The starting design is a 70-residue minibinder set against a PIN domain nuclease from Slackia. Every structure and outcome here is computed, and none has been checked by experiment.

Target sequence: MRLLLDTNALIDLFGRRQLFFADCERLMLMRLFGDAELWTSAKSYTDVFYVLKKPLGSEAVQRMFSKSMEYLNVCSIDGADIARAASLEWPDFEDCLVSVAAEKIKADYILTRDVRGFSASKIPACSATEFFEEYGRSKGVFYDVEG

Starting binder: MSEEFRITREDILDLIRENKEKVKALKAITDALEEEGDPDSEELQKAKANKRSLQSDIKTLEDIYEKYKQ

The predicted pose of the binder on its target:
Amino acid sequence: MRLLLDTNALIDLFGRRQLFFADCERLMLMRLFGDAELWTSAKSYTDVFYVLKKPLGSEAVQRMFSKSMEYLNVCSIDGADIARAASLEWPDFEDCLVSVAAEKIKADYILTRDVRGFSASKIPACSATEFFEEYGRSKGVFYDVEG
Amino acid sequence: MSEEFRITREDILDLIRENKEKVKALKAITDALEEEGDPDSEELQKAKANKRSLQSDIKTLEDIYEKYKQ
Repeated sequence: MRLLLDTNALIDLFGRRQLFFADCERLMLMRLFGDAELWTSAKSYTDVFYVLKKPLGSEAVQRMFSKSMEYLNVCSIDGADIARAASLEWPDFEDCLVSVAAEKIKADYILTRDVRGFSASKIPACSATEFFEEYGRSKGVFYDVEG
Repeated sequence: MSEEFRITREDILDLIRENKEKVKALKAITDALEEEGDPDSEELQKAKANKRSLQSDIKTLEDIYEKYKQ
């Protein structure tokens, strides 16, 4: 299974924000057990750098990017992707480009906090929380550590 | 519906052990390829990259295991 993280989901994974910490651990466990590949687009890395450079500093963000190559797969974005995204004329071009990347890698889901932005996507979009709730319901597999 | 599966701390330990065995196997492969003397071989570089990824995974699994240790 291939899960593509949009920019905000990627920031959550890198920042380990308190509200999303459990879902970030579930994503890592799902990957570590071999049940999913975690993907993002190359475009999202520039957005994350822009957001995180000021609070964390350039060197720390770049080290985070280097380490992320150990657990994330990155979809390239080229001129044909731009042309295709532009031709679709979505209200949010950035979300469209993420959807184009998701199609290129044949992603099973786009993980995002803003599902409405992907309403026209051929690849289904959901939050990480919604994904794990539905996966647990339909597959009976839970990525929670029992003690 | 499907059988319910939940991760235990012992499942994490089993995965750590399994990944450590894979690292040992990859070390044997990289040692053999390095002895053949082509440091730029694609096969050697892929094996080194796989070994680094598994070592990173082991560290992540160990951190998770310690988090839930009681």

The binder's N-terminal loop runs along the target's C-terminal loop, with F5 and I7 making backbone hydrogen bonds. Binder L15, from helix 1, and L61 and I64, from helix 2, cover a hydrophobic patch formed by target L29, L32 and F33. Around it, binder D57 pairs with target R31, and binder K67 and Y68 engage target E25.

Each trial changes the best binder so far, which we call the reference.

## Trial 1: E4R

Predicted affinity following E4R turns out about unchanged. Arginine rests against target F142 as glutamate did, suggesting that this contact cares little about charge. Nearby, binder R6 loses target F142 and its salt bridge to target E146, at no evident net cost. We keep E4.

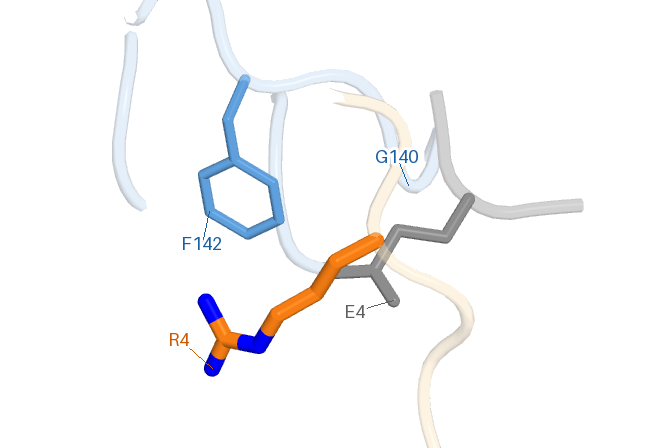
E4R beside target G140 and F142, with the old side chain gray, the new one orange and target residues blue. Dashes in these pictures mark polar contacts in a single prediction; some don't hold up in repeat predictions, and the text doesn't count them.

## Trial 2: E3Y, L61I, I64T, K67A

For E3Y, L61I, I64T and K67A together, the result is a large predicted loss, with no reliable placement on the target. In the reference, E3 is peripheral, L61 and I64 cover target L32 and L29, and binder K67 pairs with target E25. Disturbing both hydrophobic and charged contacts may be too much, though we cannot single out a cause. All four are dropped.

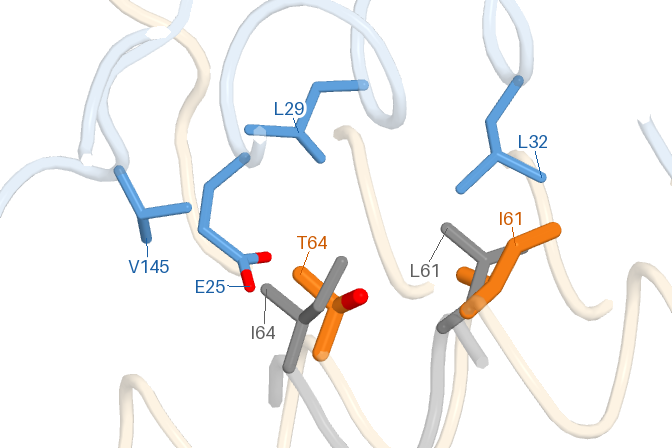
I64T and L61I with target E25, L29, L32 and V145.

## Trial 3: Y68H

Y68H leaves the binder's modelled hold tighter. Histidine keeps tyrosine's hydrogen bond to target E25 and its contacts with target E25 and V145, while binder I64 now reaches that glutamate too. Perhaps the smaller ring lets helix 2 settle more snugly. This becomes the reference.

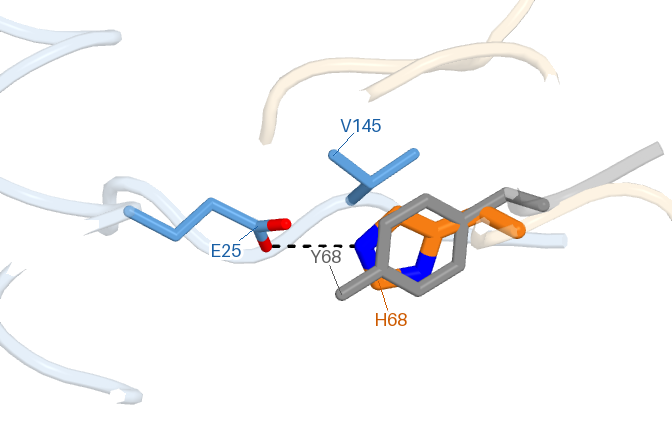
Y68H with target E25 and V145.

## Trial 4: I64D

With I64D, predicted binding worsens sharply, and no dependable complex emerges. Isoleucine lies against target L29 and E25. Aspartate would remove hydrophobic cover from the leucine and put a negative charge beside the glutamate, both plausible penalties. Because the change comes alone, we can tie the loss to this position. I64 stays.

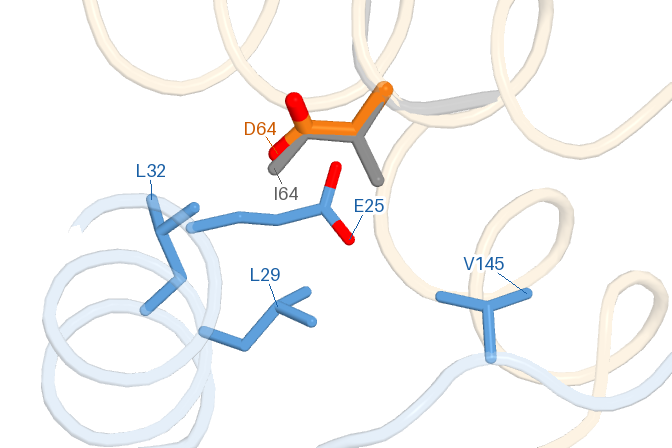
I64D laid onto the reference pose, near target E25, L29, L32 and V145.

## Trial 5: F5I, S56Y, L61W, H68R

Computed affinity following F5I, S56Y, L61W and H68R is far lower, and the binder's position becomes uncertain. F5 had bonded through its backbone to target G140 and F142, while S56, L61 and H68 had met target E70, L32 and E25, respectively. Large rings at 56 and 61 could crowd the interface, but that is only an inference. The reference stands.

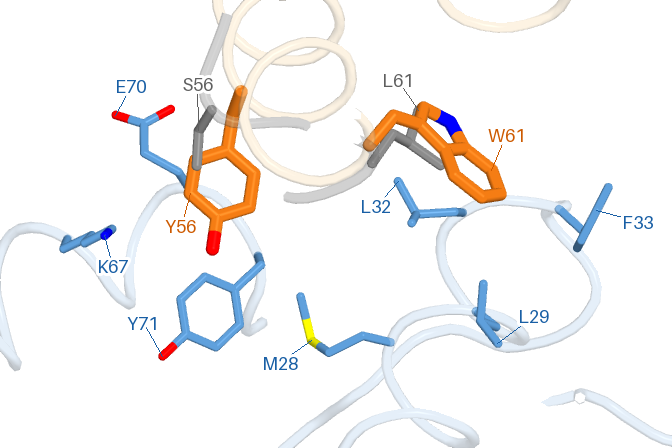
S56Y and L61W near target L29, L32, F33 and E70.

## Trial 6: R6L, I7L, D11E, S56I

The variant with R6L, I7L, D11E and S56I shows a large computed loss and finds no convincing pose. Leucine cannot reproduce R6's salt bridges to target D144 and E146, nor can isoleucine supply S56's hydrogen bond to target E70. The subtler changes affect I7 and D11, both neighbors of target F33. Any could contribute, and none is kept.

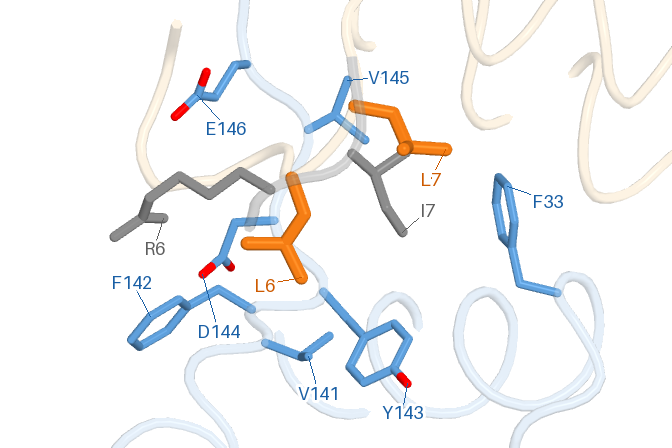
I7L and R6L laid onto the reference pose, near target F33, F142, Y143, D144 and E146.

## Trial 7: E3H, F5N, I7P, D63M

E3H, F5N, I7P and D63M leave the predicted hold tighter. Where E3 only grazed the target, H3 meets target F33 and Y143 and hydrogen-bonds to target D35. P7 gives up target L29 but adds D144 and V145, retaining F33, Y143 and the backbone bond to E146. N5 keeps the backbone bond to target F142 but loses the one to G140, and M63 brushes target R17.

Proline may stiffen the loop in a useful shape, although the credit belongs to the group. All four are carried forward.

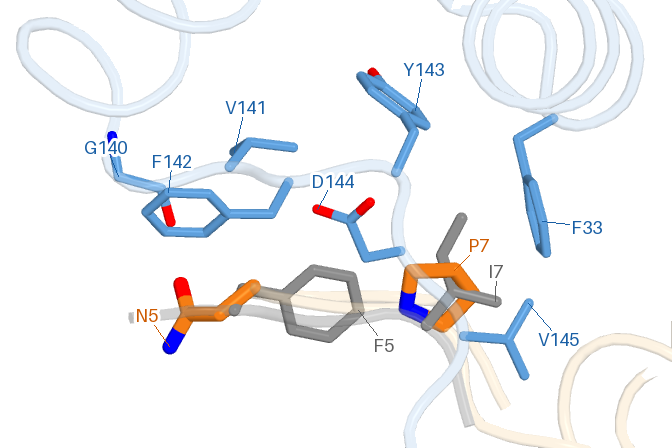
I7P and F5N with target F33 and the stretch from G140 to V145.

## Trial 8: R9L, S56G, K59E, T60E

With R9L, S56G, K59E and T60E, predicted binding improves. T60 touched target L32; E60 keeps that, adds target M28 and forms salt bridges with target R16 and R17. Position 59, previously without a steady partner, now pairs with target K67. L9 settles against target V145, which arginine only skimmed, while G56 surrenders the hydrogen bond to target E70.

Matching acids to the target's basic residues is an attractive explanation, though no change is isolated. This is our new reference.

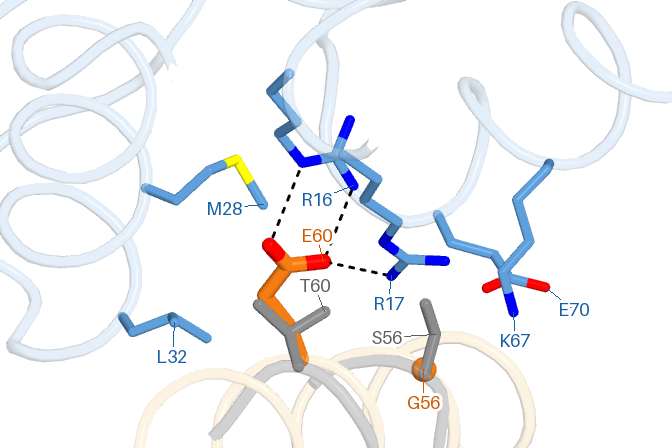
T60E and S56G with target R16, R17, M28, L32, K67 and E70.

## Trial 9: D11E, L15M, R52Y, I64K

Predicted affinity following D11E, L15M, R52Y and I64K falls steeply, leaving no trustworthy pose. In the reference, D11 and L15 contact target F33, L15 also meets target L32, and R52 is marginal. Lysine at 64 might seem to complement target E25, but it would also bring charge against target L29. That is one possible cause among several, and we discard the set.

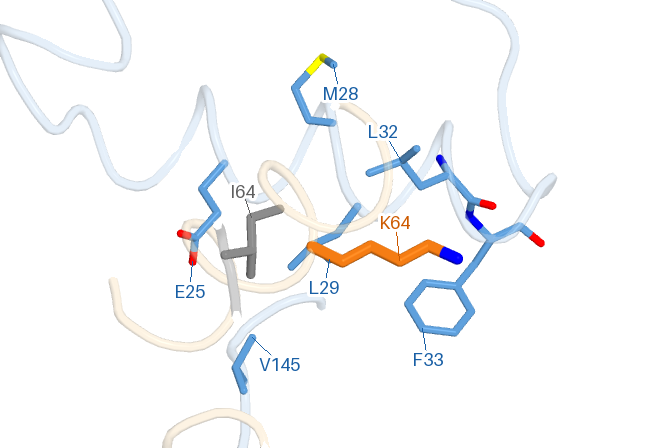
I64K laid onto the reference pose, near target E25, M28, L29 and L32.

## Trial 10: R6M, I12T, M63Q, I64S

For R6M, I12T, M63Q and I64S, the prediction is a heavy loss, with the docking unresolved. R6's salt bridge to target D144 becomes impossible. I12, M63 and I64, which lean on target V145, R17 and L29 respectively, all turn polar. Reduced hydrophobic contact probably contributes. The reference is unchanged.

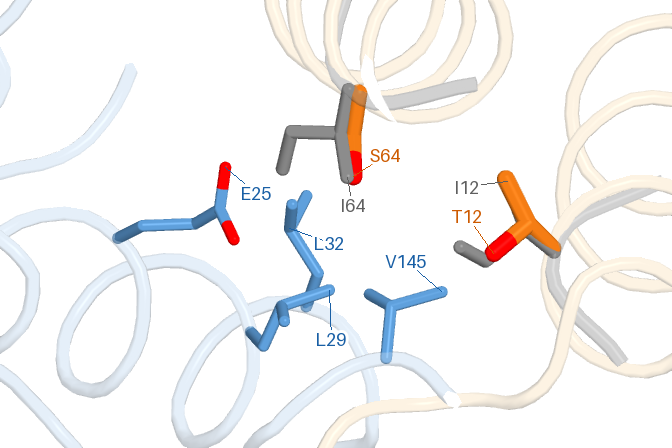
I64S and I12T laid onto the reference pose, near target E25, L29, L32 and V145.

## Trial 11: P7N, I12Q, S53H, I64V

P7N, I12Q, S53H and I64V leave the modelled hold much looser, without a credible bound arrangement. Polar side chains replace P7 and I12, both neighbors of target V145. Histidine adds bulk where S53 bonded to the backbone of target E70. Valine keeps position 64 hydrophobic but shorter, and we cannot tell whether it would pass alone. None is retained.

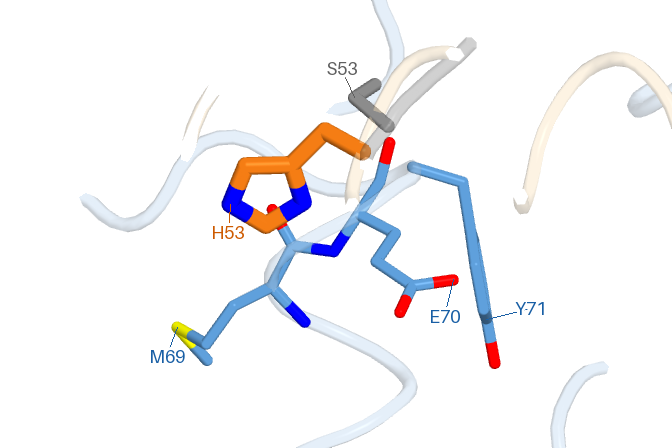
S53H laid onto the reference pose, beside target M69, E70 and Y71.

## Trial 12: E4D, L9N, L15F, E59D

With E4D, L9N, L15F and E59D, computed binding worsens greatly. F15 keeps target F33 but loses L32, and D59 no longer pairs with target K67, perhaps being too short. N9 trades target V145 for a backbone bond to E146, and position 4 loses its faint contacts.

Elsewhere, binder D11, I12 and S53 stop resting against target F33, V145 and E70, respectively. The interface appears to loosen broadly, and we keep the reference.

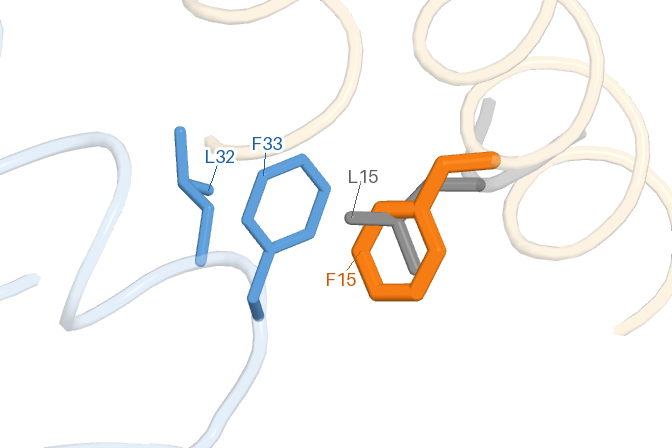
L15F with target L32 and F33.

## Trial 13: N5F, P7L, L15I, R52W

Modelled affinity following N5F, P7L, L15I and R52W turns out far lower. Yet the loop gains backbone bonds, from F5 to target G140 and from L7 to target D144, and R6 regains its salt bridge to target E146. L7 reaches target L29 but no longer rests against D144 or V145.

Meanwhile, I15 loses target L32, W52 has no steady partner, and S53 lets go of target E70. Extra loop bonds apparently cannot offset these losses, and the changes are set aside.

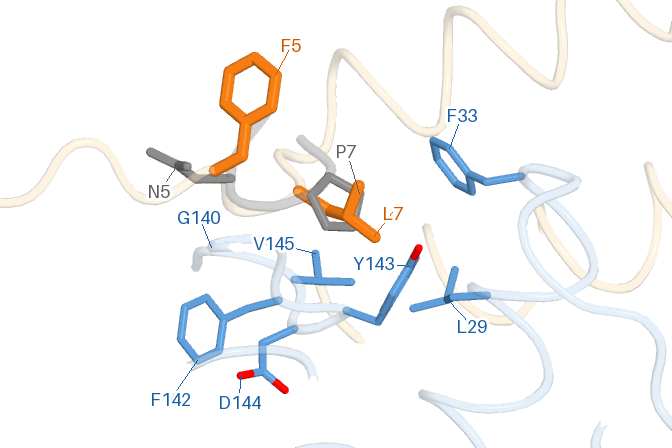
P7L and N5F with target L29, F33, G140 and F142 through V145.

## Trial 14: D11S

For D11S, the prediction is near parity with the reference. Serine touches target F33 as aspartate did, so the charge seems dispensable. Binder N5 and I12 pick up target G140 and F33, respectively, while P7 stops resting against target D144 and V145. With no clear gain, D11 stays.

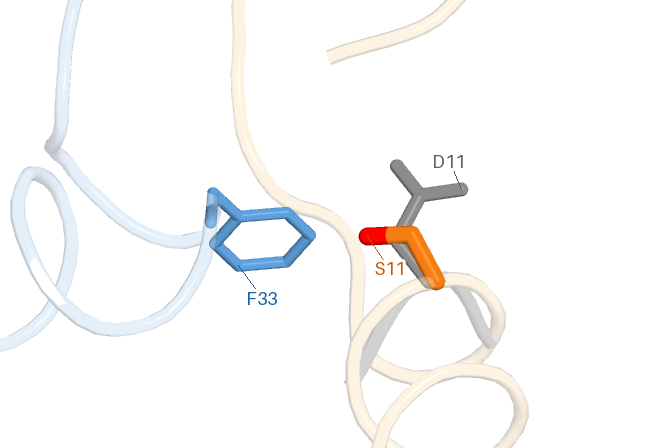
D11S beside target F33.

## Trial 15: R6F, S53T, D57E, E59N

R6F, S53T, D57E and E59N leave the predicted hold far weaker, and the model cannot place the binder with assurance. Positions 6 and 59 lose the charges that paired with target D144 and K67. Position 57 grows longer where it met target R31 and L32, and 53 gains a branch beside target E70. Disrupted charge pairing is a reasonable suspect. We keep none of them.

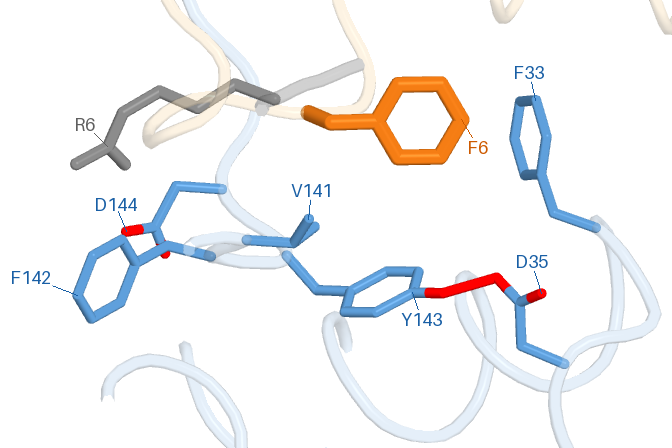
R6F near target F33, D35, F142, Y143 and D144.

## Trial 16: Y65H

With Y65H, predicted binding holds roughly level. Neither tyrosine nor histidine makes steady contact with the target here, which fits the lack of effect. Y65 stays.

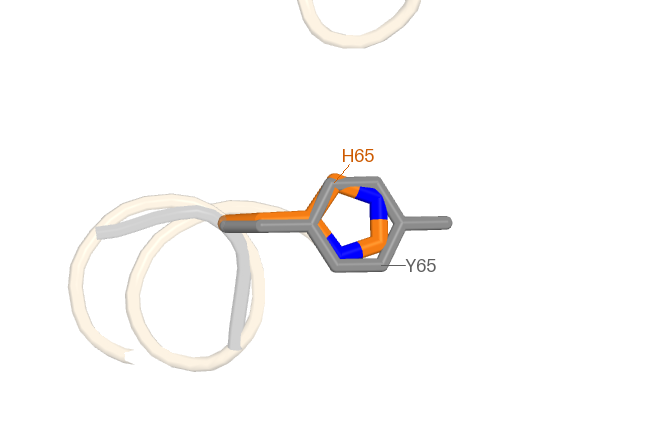
Y65H, with no target residue close enough to be drawn.

## What the target asks of a binder

The best design is the reference from trial 8, carrying E3H, F5N, I7P, R9L, S56G, K59E, T60E, D63M and Y68H. Its interface is modelled with confidence, and its predicted binding is far better than at the start.

Final binder: MSHENRPTLEDILDLIRENKEKVKALKAITDALEEEGDPDSEELQKAKANKRSLQGDIEELEMIYEKHKQ

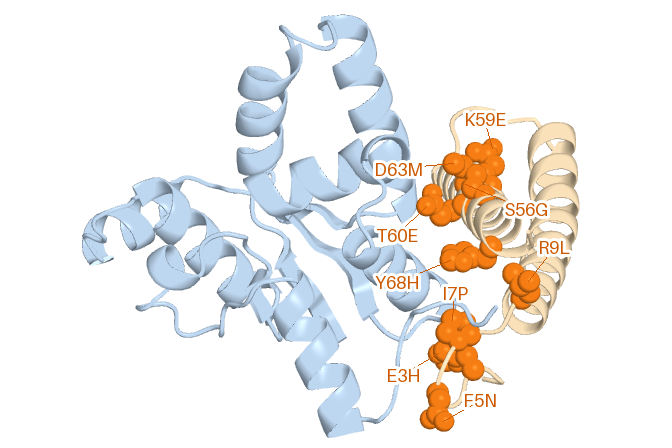
The final complex, with the target pale blue, the binder pale orange and side chains that differ from the start as orange spheres.

The predictions favor aliphatic cover for target L29, L32 and F33, supplied by binder L15, L61 and I64. Every variant replacing one of these fares far worse, although only I64D is tested alone. Along the target's C-terminal loop, they favor backbone pairing through binder N5 and P7, with P7, L9 and I12 making nonpolar contact with target V145.

Around this core, the favored design matches charges: binder R6 with target D144, D57 with target R31, E59 with target K67, and E60 with target R16 and R17. Binder K67 and H68 engage target E25, and that histidine is the only predicted gain isolated to one change. Near target E70, small residues at binder 53 and 56 accompany the best result.

Binder positions 4, 11 and 65 tolerate the single changes tried. The predictions argue most clearly against an acid at 64. More tentatively, since these changes come in groups, they discourage polar residues at 12, removing the charge at 6, shortening E59, and reshaping L15 at the expense of its contact with target L32.